# Exploring a nanobody's interface with a Tetrahymena protein

The starting design is a nanobody that sits against a largely helical surface of an antibiotic biosynthesis monooxygenase family protein from *Tetrahymena thermophila*. All structures and binding effects here are computational predictions, with no experimental measurements behind them.

Target sequence: MADQKLRIVATIKVKPESRDQNLVNAFKALVEETKKEEGNISYILHNDVKDPNTFVFVEEWRSPADIEKHMKSPHFTGFVGKLKAHLVAAPQIVTIRPLL

Starting nanobody: QVQLQESGGGLVQAGGSLRLSCAASGGTFSRYHMAWFRQAPGKAREFAAGITSTGRHTDYEDSVKGRFTISRDNAKNTMYLQMNSLKPEDTAVYYCAAYRIYRDGGNEEIDFGNYWGKGTQVTVSS

Co-folded model of the target and the binder:
């Protein structure tokens, strides 16, 4: 019954000069809105232990359709727009499921 | 690949209004979310306003909310920024930007590309 569940690992690296409290607040707002989505099981932002400018989302979603709804949401699309000027490179996003 | 060109900048007195345009070519404009950024002298480029590809949702930086209005006309491949009640603090180079979110091979992708206009200067005198 849980066969539709998917996990996402998204890695975001920002410019050093962009790493400030306003950026952290923008991430916080995204997390808060995303957790309200019915299809979101978990949505946790991490910092790389060695690099404070590298952020990693580890996410779990009920279904692929719920991920697509998230990607079209105003809180996600607006966040992506705000992030554009702060990135070192395009975010790396991988959608995965347990192998073993 | 979309190419972007801003126009409509200039010199205006405080309290005045300007309308910026961003013309897009070389791609399917209606697939792109769009944004205006601005860069004041000695400062980093900052988000000012954004609009989804359909135009159904907009977002504004707090300092411009209620004074600036972003819009788009997908038939004309153009995005606009109506700027009212301008303040000297709004003096900046204004850039339009584009991005798109899509799926490729089962993965979500964000195409930021190098989709920036070259900028248009807005100067607000006191």
């Amino acid at each position: 019954m849980a066969d539709q569940k998917l996990r996402i690992v998204a890695t975001i690296k920002v410019k050093p000069e962009s790493r400030d409290q306003n950026l952290v607040n923008a991430f916080k707002a995204l997390v808060e809105e995303t957790k309200k989505e019915e299809g979101n099981i978990s949505y946790i932002l991490h910092n790389d232990v060695k690099d404070p400018n590298t952020f990693v989302f580890v996410e779990e979603w009920r279904s692929p359709a719920d991920i697509e709804k998230h990607m079209k949401s105003p809180h996600f699309t607006g966040f992506v727009g705000k992030l554009k000027a702060h990135l070192v490179a395009a975010p790396q996003i991988v959608t995965i499921r347990p192998l073993l | 690949q979309v190419q972007l060109q801003e126009s409509g900048g200039g010199l205006v007195q405080a309290g005045g209004s300007l309308r910026l345009s961003c013309a897009a070519s070389g791609g399917t404009f209606s697939r792109y979310h769009m944004a205006w950024f601005r860069q004041a002298p000695g400062k980093a480029r900052e988000f000012a306003a954004g609009i989804t590809s359909t135009g159904r949702h907009t977002d504004y930086e707090d300092s411009v909310k209620g004074r600036f209005t972003i819009s788009r006309d997908n038939a004309k491949n153009t995005m606009y920024l109506q700027m009212n009640s301008l303040k000297p603090e709004d003096t900046a180079v204004y850039y339009c930007a584009a991005y798109r979110i899509y799926r490729d091979g089962g993965n979500e992708e964000i195409d930021f590309g190098n989709y920036w206009g070259k900028g248009t200067q807005v100067t607000v005198s006191s």

Numbering runs sequentially along each chain, without an antibody scheme. Residues belong to the nanobody unless marked as the target's.

The CDR3 loop supplies most of the interface. Tyr99, Ile101, Ile110 and Phe112 surround target Val80, Glu108 reaches target Ile67, Met71 and Thr95, and the backbones of Ala98 and Phe112 hydrogen-bond to target Lys84. In CDR2, Asp59 forms a salt bridge with target Lys82, while framework residues Phe37, Phe47 and Trp116 rest against the target between its Gly81 and Ala85.

Each variant is compared with its parent, the best design so far, and its mutations are kept only if it improves on that parent.

## Variant 1

Q: What do Ser53→Pro and Phe112→Val do?

A: The pair comes out far behind in the prediction, with no reliable pose. In the parent, Phe112 lies against target Val80, Lys84, Leu87 and Pro91, while Ser53 has no lasting contact. Valine is smaller and proline could distort CDR2, but this variant cannot separate their effects.

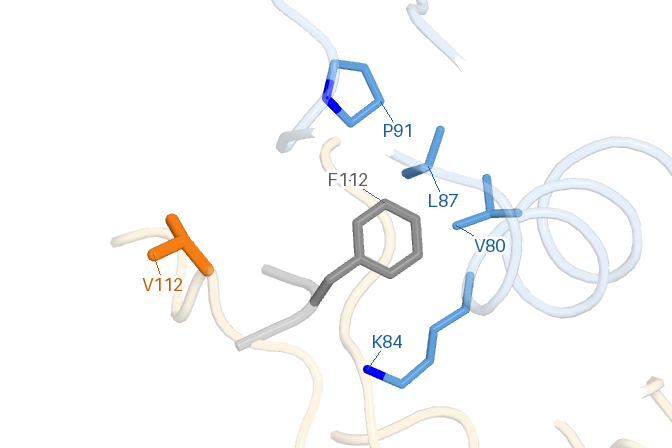
Phe112→Val is overlaid on the parent's pose, with the old side chain gray, the new one orange, and target Val80, Lys84, Leu87 and Pro91 blue. Here and below, any dashes link polar atoms that lie close in one sampled model; the discussion ignores those that don't recur across predictions.

## Variant 2

Q: How do Asp59→Lys, Ile101→Val, Ile110→Ala and Phe112→Asp fare?

A: Predicted affinity is far lower, and placement is uncertain. Lysine would face target Lys82 with a like charge, while the other mutations shrink or charge the nonpolar cluster around target Val80. Any could contribute.

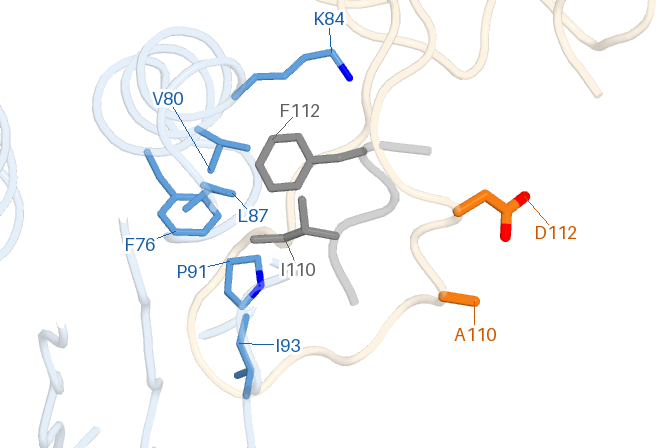
Phe112→Asp and Ile110→Ala are overlaid near target Val80, Leu87 and Ile93.

## Variant 3

Q: What follows from Tyr102→Lys and Asn107→Lys?

A: The variant is predicted to bind more weakly. Position 102 gives up a faint contact with target Met71, and Lys107 only grazes target Thr95. Ile101 also leaves target Thr77 and Val80, and Ile110 leaves target Ile93, suggesting that peripheral changes can loosen CDR3's central packing.

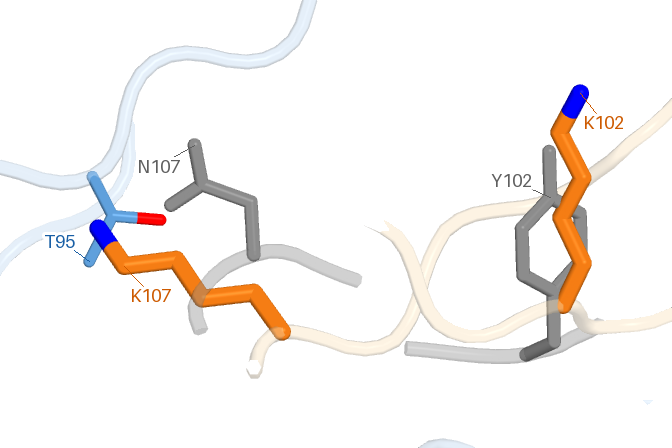
Asn107→Lys and Tyr102→Lys appear in the variant's pose with target Thr95.

## Variant 4

Q: What about Ala98→Pro, Ile101→Val, Glu108→Lys and Gly113→Arg?

A: This set is far inferior by the score and has no dependable pose. Proline may disturb the backbone that binds target Lys84, and valine may reach less far toward target Phe76, but no mutation is isolated.

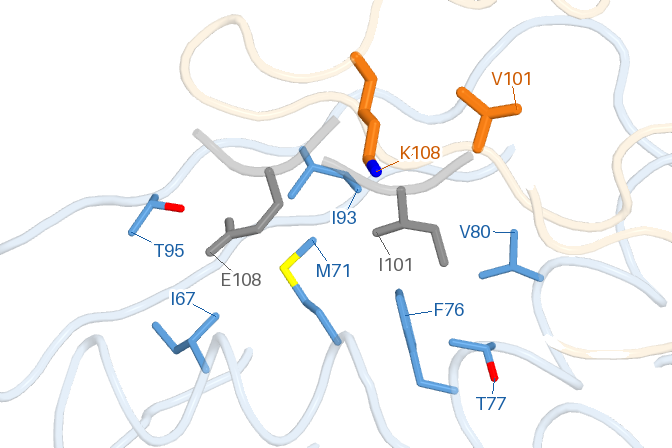
Glu108→Lys and Ile101→Val are overlaid near target Ile67, Met71 and Phe76.

## Variant 5

Q: How does the design respond to Asp59→Asn, Tyr99→Leu, Ile101→Thr and Glu109→Leu?

A: It is predicted to bind far more weakly, and its pose is unresolved. Possible causes include losing the charge that pairs with target Lys82 and the tyrosine that hydrogen-bonds to the backbone of target Thr77 and Gly81.

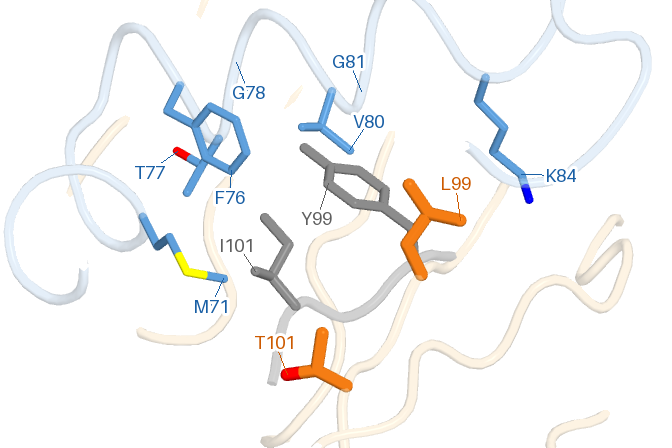
Tyr99→Leu and Ile101→Thr are overlaid near target Thr77, Val80 and Gly81.

## Variant 6

Q: What happens with Tyr99→Phe, Ile101→Gln, Gly106→Asp and Phe112→Tyr?

A: Together they are predicted to diminish binding greatly, leaving no clear pose. Both aromatic rings survive, but position 99 loses its hydroxyl, and polar groups at 101 and 112 may suit the surface around target Val80 poorly.

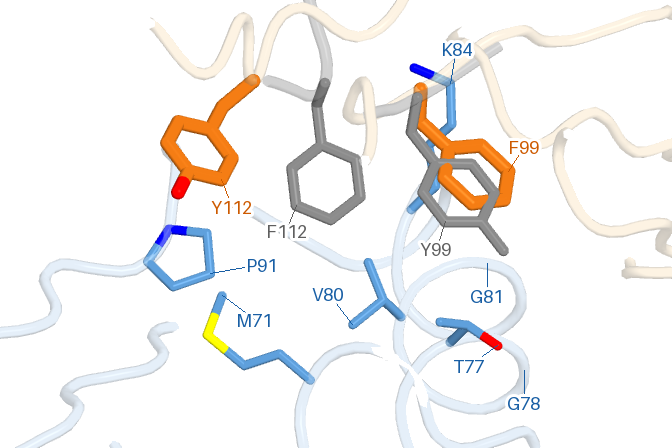
Phe112→Tyr and Tyr99→Phe are overlaid near target Val80, Gly81 and Lys84.

## Variant 7

Q: Where do Tyr99→Asn, Arg103→Asn, Gly106→Thr and Asn107→Ile leave the design?

A: It falls far behind in the prediction and cannot be placed reliably. Only Tyr99 has substantial contacts among these in the parent, so losing its ring over target Val80 and Gly81 is a plausible cause.

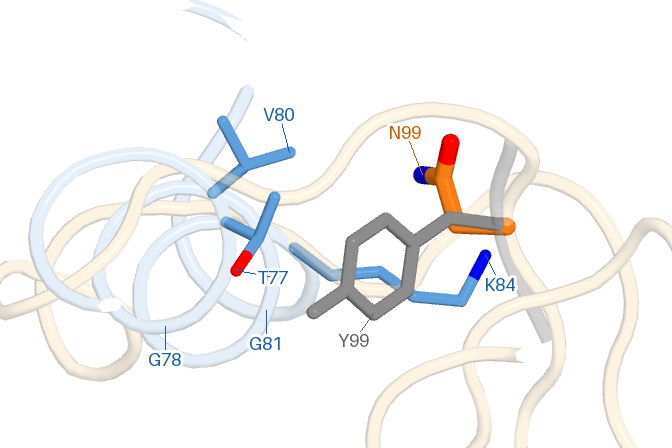
Tyr99→Asn is overlaid near target Thr77, Val80 and Gly81.

## Variant 8

Q: What is the effect of Asp59→Tyr, Tyr99→Ser, Arg103→Lys and Gly113→Phe?

A: Predicted affinity is much lower, with no trustworthy pose. The acid facing target Lys82 and the ring covering target Gly81 both disappear, while position 113 gains bulk. Their separate costs are unknown.

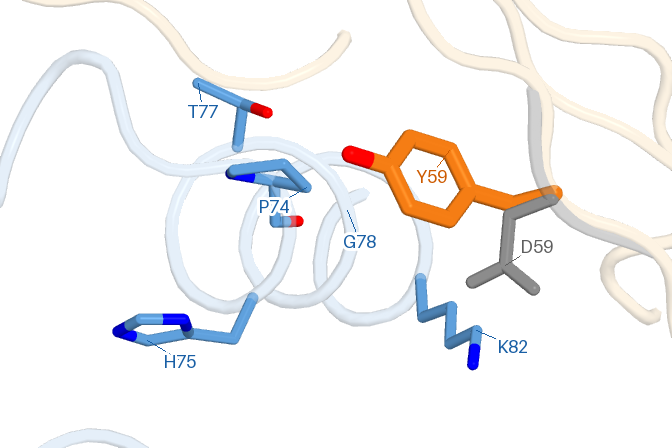
Asp59→Tyr is overlaid near target Pro74, Gly78 and Lys82.

## Variant 9

Q: What does Ile101→Ser do alone?

A: It is predicted to diminish binding sharply, and no convincing pose remains. Isoleucine nestles among target Met71, Phe76, Thr77 and Val80. Small, polar serine probably leaves this mostly hydrophobic patch unfilled.

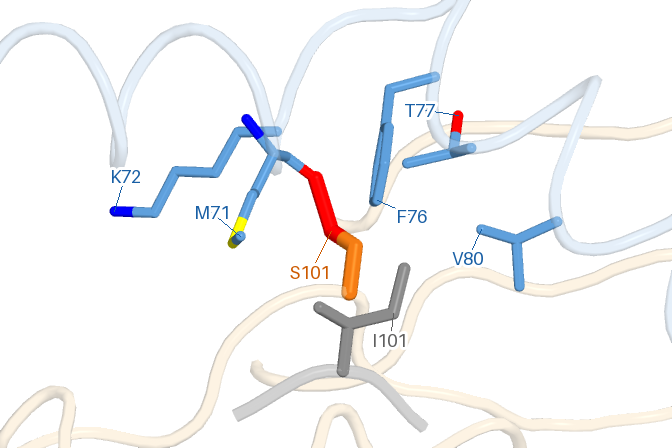
Ile101→Ser is shown with target Met71, Phe76, Thr77 and Val80.

## Variant 10

Q: How does Asn107→His compare with the parent?

A: It is about level by the score and is not kept. Histidine gives up glancing contacts with the target strand from Ile93 to Thr95, which seem dispensable here. Elsewhere, the Gly113 backbone gains a hydrogen bond to target Lys84, while Phe47 leaves target Gly81.

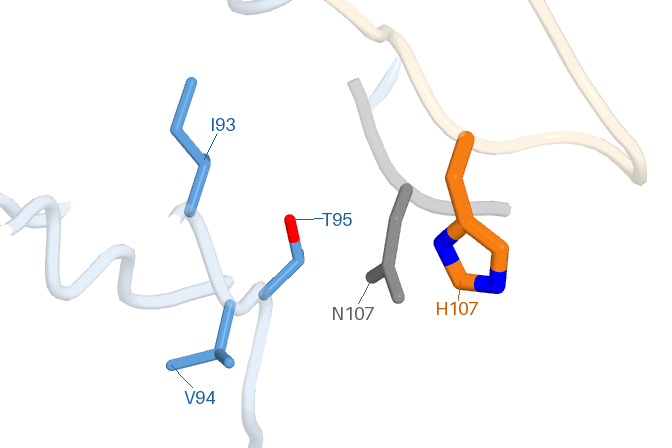
Asn107→His is shown with target Ile93, Val94 and Thr95.

## Variant 11

Q: What comes of Gly113→Leu?

A: The variant is far inferior by the score, with an uncertain pose. Glycine only brushes target Lys84, so contacts do not explain the drop. CDR3 may need its small size or backbone freedom.

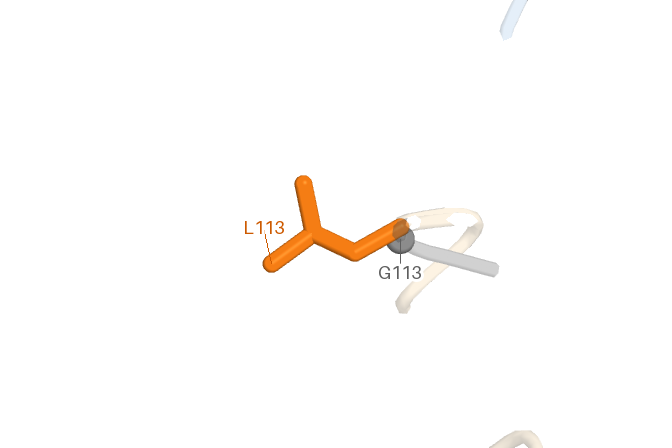
Gly113→Leu is shown with no target residue close enough to draw.

## Variant 12

Q: How do Tyr99→Lys, Gly106→Glu, Asn107→Arg and Glu108→Asp perform?

A: They come out far behind in the prediction, without a settled pose. Lysine may be a poor substitute for the flat ring over target Gly81, and aspartate shortens the reach toward target Thr95, though neither is tested alone.

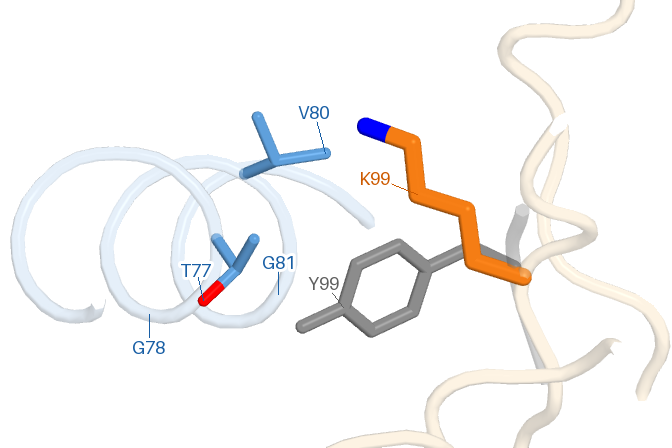
Tyr99→Lys is overlaid near target Thr77, Val80 and Gly81.

## Variant 13

Q: What happens with Ala97→Gly and Glu108→Ile?

A: Predicted affinity is far higher, and this variant becomes the parent. Ile108 keeps glutamate's contacts with target Ile67 and Met71 but trades the hydrogen bond to target Thr95 for packing against target Ile93. A hydrocarbon side chain plausibly suits these nonpolar neighbours better than a charge.

Gly97 eases away from target Lys84, which Phe37 now contacts, and Arg103 gains a salt bridge to target Glu68. Either mutation, or both, could account for the gain.

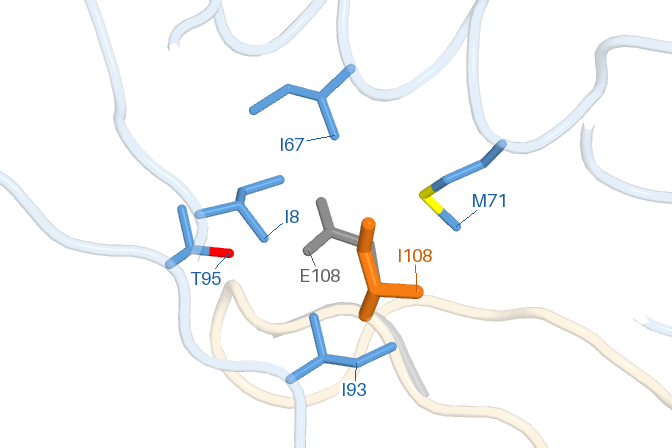
Glu108→Ile is shown with target Ile67, Met71, Ile93 and Thr95.

## Variant 14

Q: What does Phe112→Val do in this parent?

A: It is predicted to boost binding and is carried forward. Valine retains the backbone hydrogen bond to target Lys84 and the packing with target Leu87, and gains target Ala90 in place of the ring's other contacts. Ile110 now reaches target Pro91, perhaps using the freed space. Variant 1's setback may therefore reflect Ser53→Pro or the different parent.

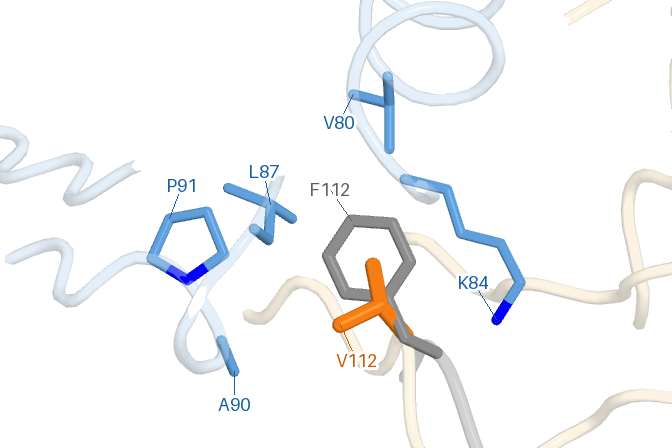
Phe112→Val is shown with target Lys84, Leu87, Ala90 and Pro91.

## Variant 15

Q: What follows from Thr52→Gln and Tyr99→Ser?

A: The variant is predicted to bind far more weakly. Neither new residue holds a contact, the nanobody shifts, and Asp59 loses its salt bridge to target Lys82. Thr52 only skims target Thr77 in the parent, so losing tyrosine's packing and hydrogen bonds is the likelier cause.

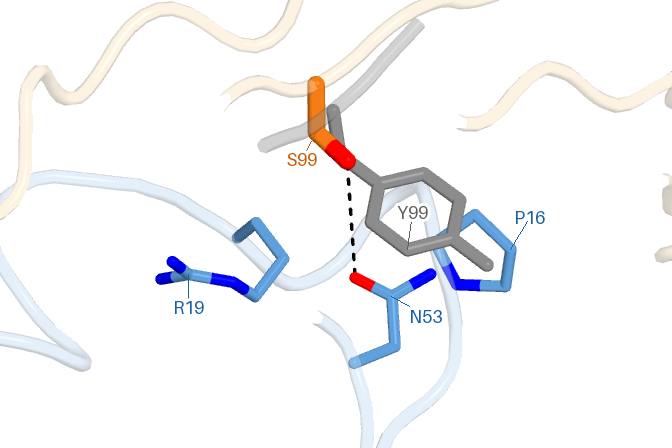
Tyr99→Ser appears near target Pro16, Arg19 and Asn53, with the parent laid onto the variant's pose.

## Variant 16

Q: How do Thr28→Asn and Thr54→Ser fare?

A: Predicted affinity is essentially unchanged, and the parent stays. These CDR1 and CDR2 positions have no persistent target contact before or after, which probably explains their tolerance.

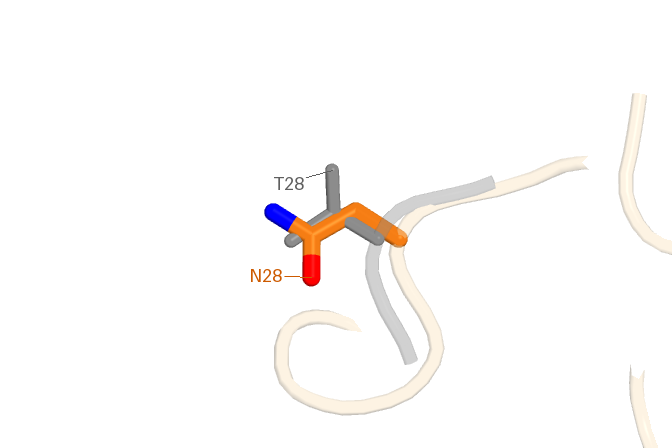
Thr28→Asn is shown with no target residue within drawing range.

## Variant 17

Q: What about Tyr99→Pro, Ile101→Leu, Ile110→Ala and Tyr115→Ser?

A: The result is far inferior by the score and lacks a reliable pose. Proline cannot reproduce tyrosine's hydrogen bonds, leucine changes the shape facing target Phe76, and alanine offers little to target Val80, Pro91 and Ile93. The damage may be shared.

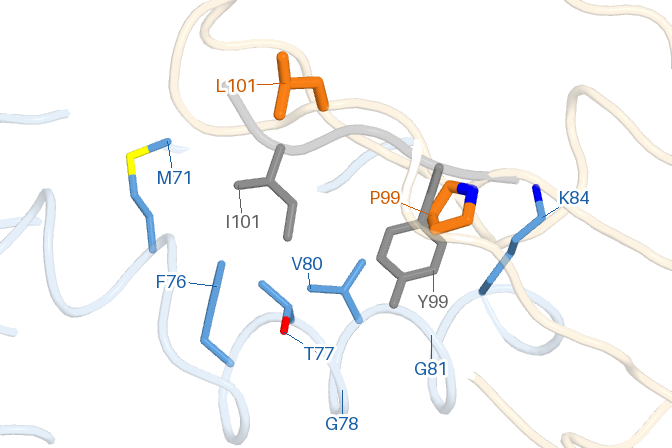
Ile101→Leu and Tyr99→Pro are overlaid near target Phe76, Val80 and Gly81.

## Variant 18

Q: What is the effect of Thr28→Asn, Ser30→Asp, Arg103→Leu and Ile108→Trp?

A: The variant comes out ahead in the prediction and becomes the parent. Trp108 stays against target Ile67 and Met71, exchanging target Ile93 for Glu68. Leu103 gives up arginine's salt bridge to target Glu68 and its packing with target Met71, while positions 28 and 30 remain out of contact. The broad tryptophan ring may outweigh those losses, but its contribution is not isolated.

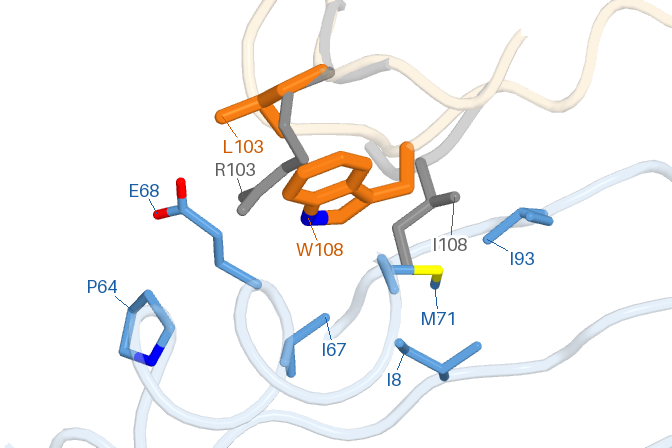
Ile108→Trp and Arg103→Leu are shown with target Ile67, Glu68 and Met71.

## Variant 19

Q: What do Thr52→Lys, Gly106→Ser, Asn107→Asp and Trp108→Tyr do?

A: Predicted affinity is much lower, and the pose is uncertain. In this parent, Asn107 hydrogen-bonds to target Thr95, including its backbone, and aspartate lacks the amide donor. Tyrosine may also cover target Ile67 and Met71 less well, though any of the mutations could be responsible.

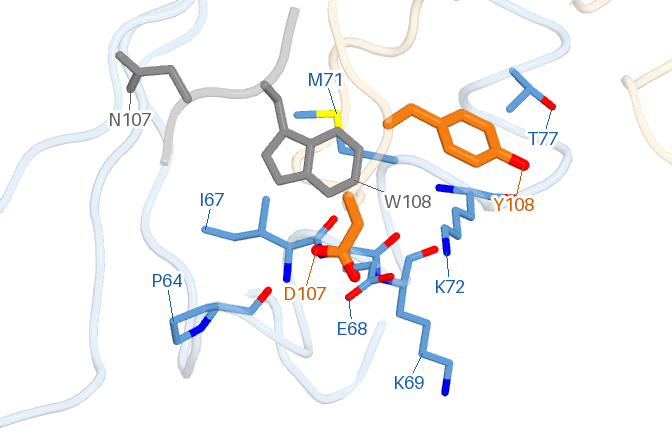
Trp108→Tyr and Asn107→Asp are overlaid near target Ile67, Glu68 and Met71.

## The resulting design

Variant 18 is the best overall and is predicted to bind far more tightly than the start, with a confidently modelled interface. It carries Thr28→Asn, Ser30→Asp, Ala97→Gly, Arg103→Leu, Glu108→Trp (by way of isoleucine) and Phe112→Val.

Final nanobody: QVQLQESGGGLVQAGGSLRLSCAASGGNFDRYHMAWFRQAPGKAREFAAGITSTGRHTDYEDSVKGRFTISRDNAKNTMYLQMNSLKPEDTAVYYCGAYRIYLDGGNWEIDVGNYWGKGTQVTVSS

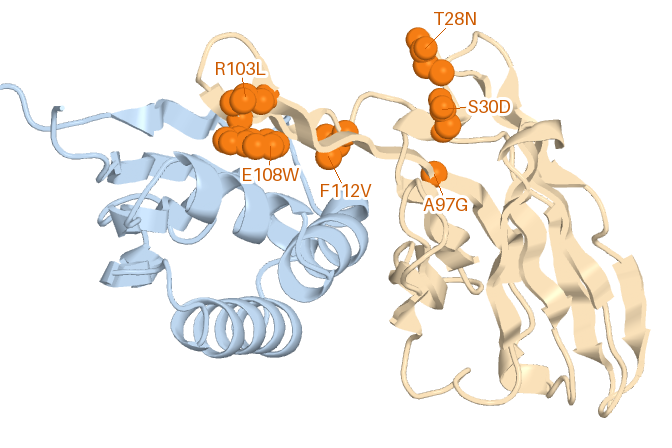
The final complex shows the target in pale blue and the nanobody in pale orange, with side chains that differ from the start as orange spheres.

## What this target wants from a binder

The predictions favor a CDR3 that covers the target's nonpolar surface: Ile101 against target Met71, Phe76 and Val80, Ile110 against target Val80, Pro91 and Ile93, and compact Val112 beside target Leu87 and Ala90. At 108, the improved designs present isoleucine or tryptophan to target Ile67 and Met71, although both arrive alongside other mutations.

They also favor keeping the polar anchors: Tyr99 on the backbone of target Thr77 and Gly81, Asp59 opposite target Lys82, and backbone hydrogen bonds from positions 98 and 112 to target Lys84.

The clearest things to avoid are a small polar residue such as serine at 101 and a bulky one such as leucine at 113. Every variant replacing Tyr99, Asp59 or Ile110 also falls far behind in the prediction, though always with other mutations present.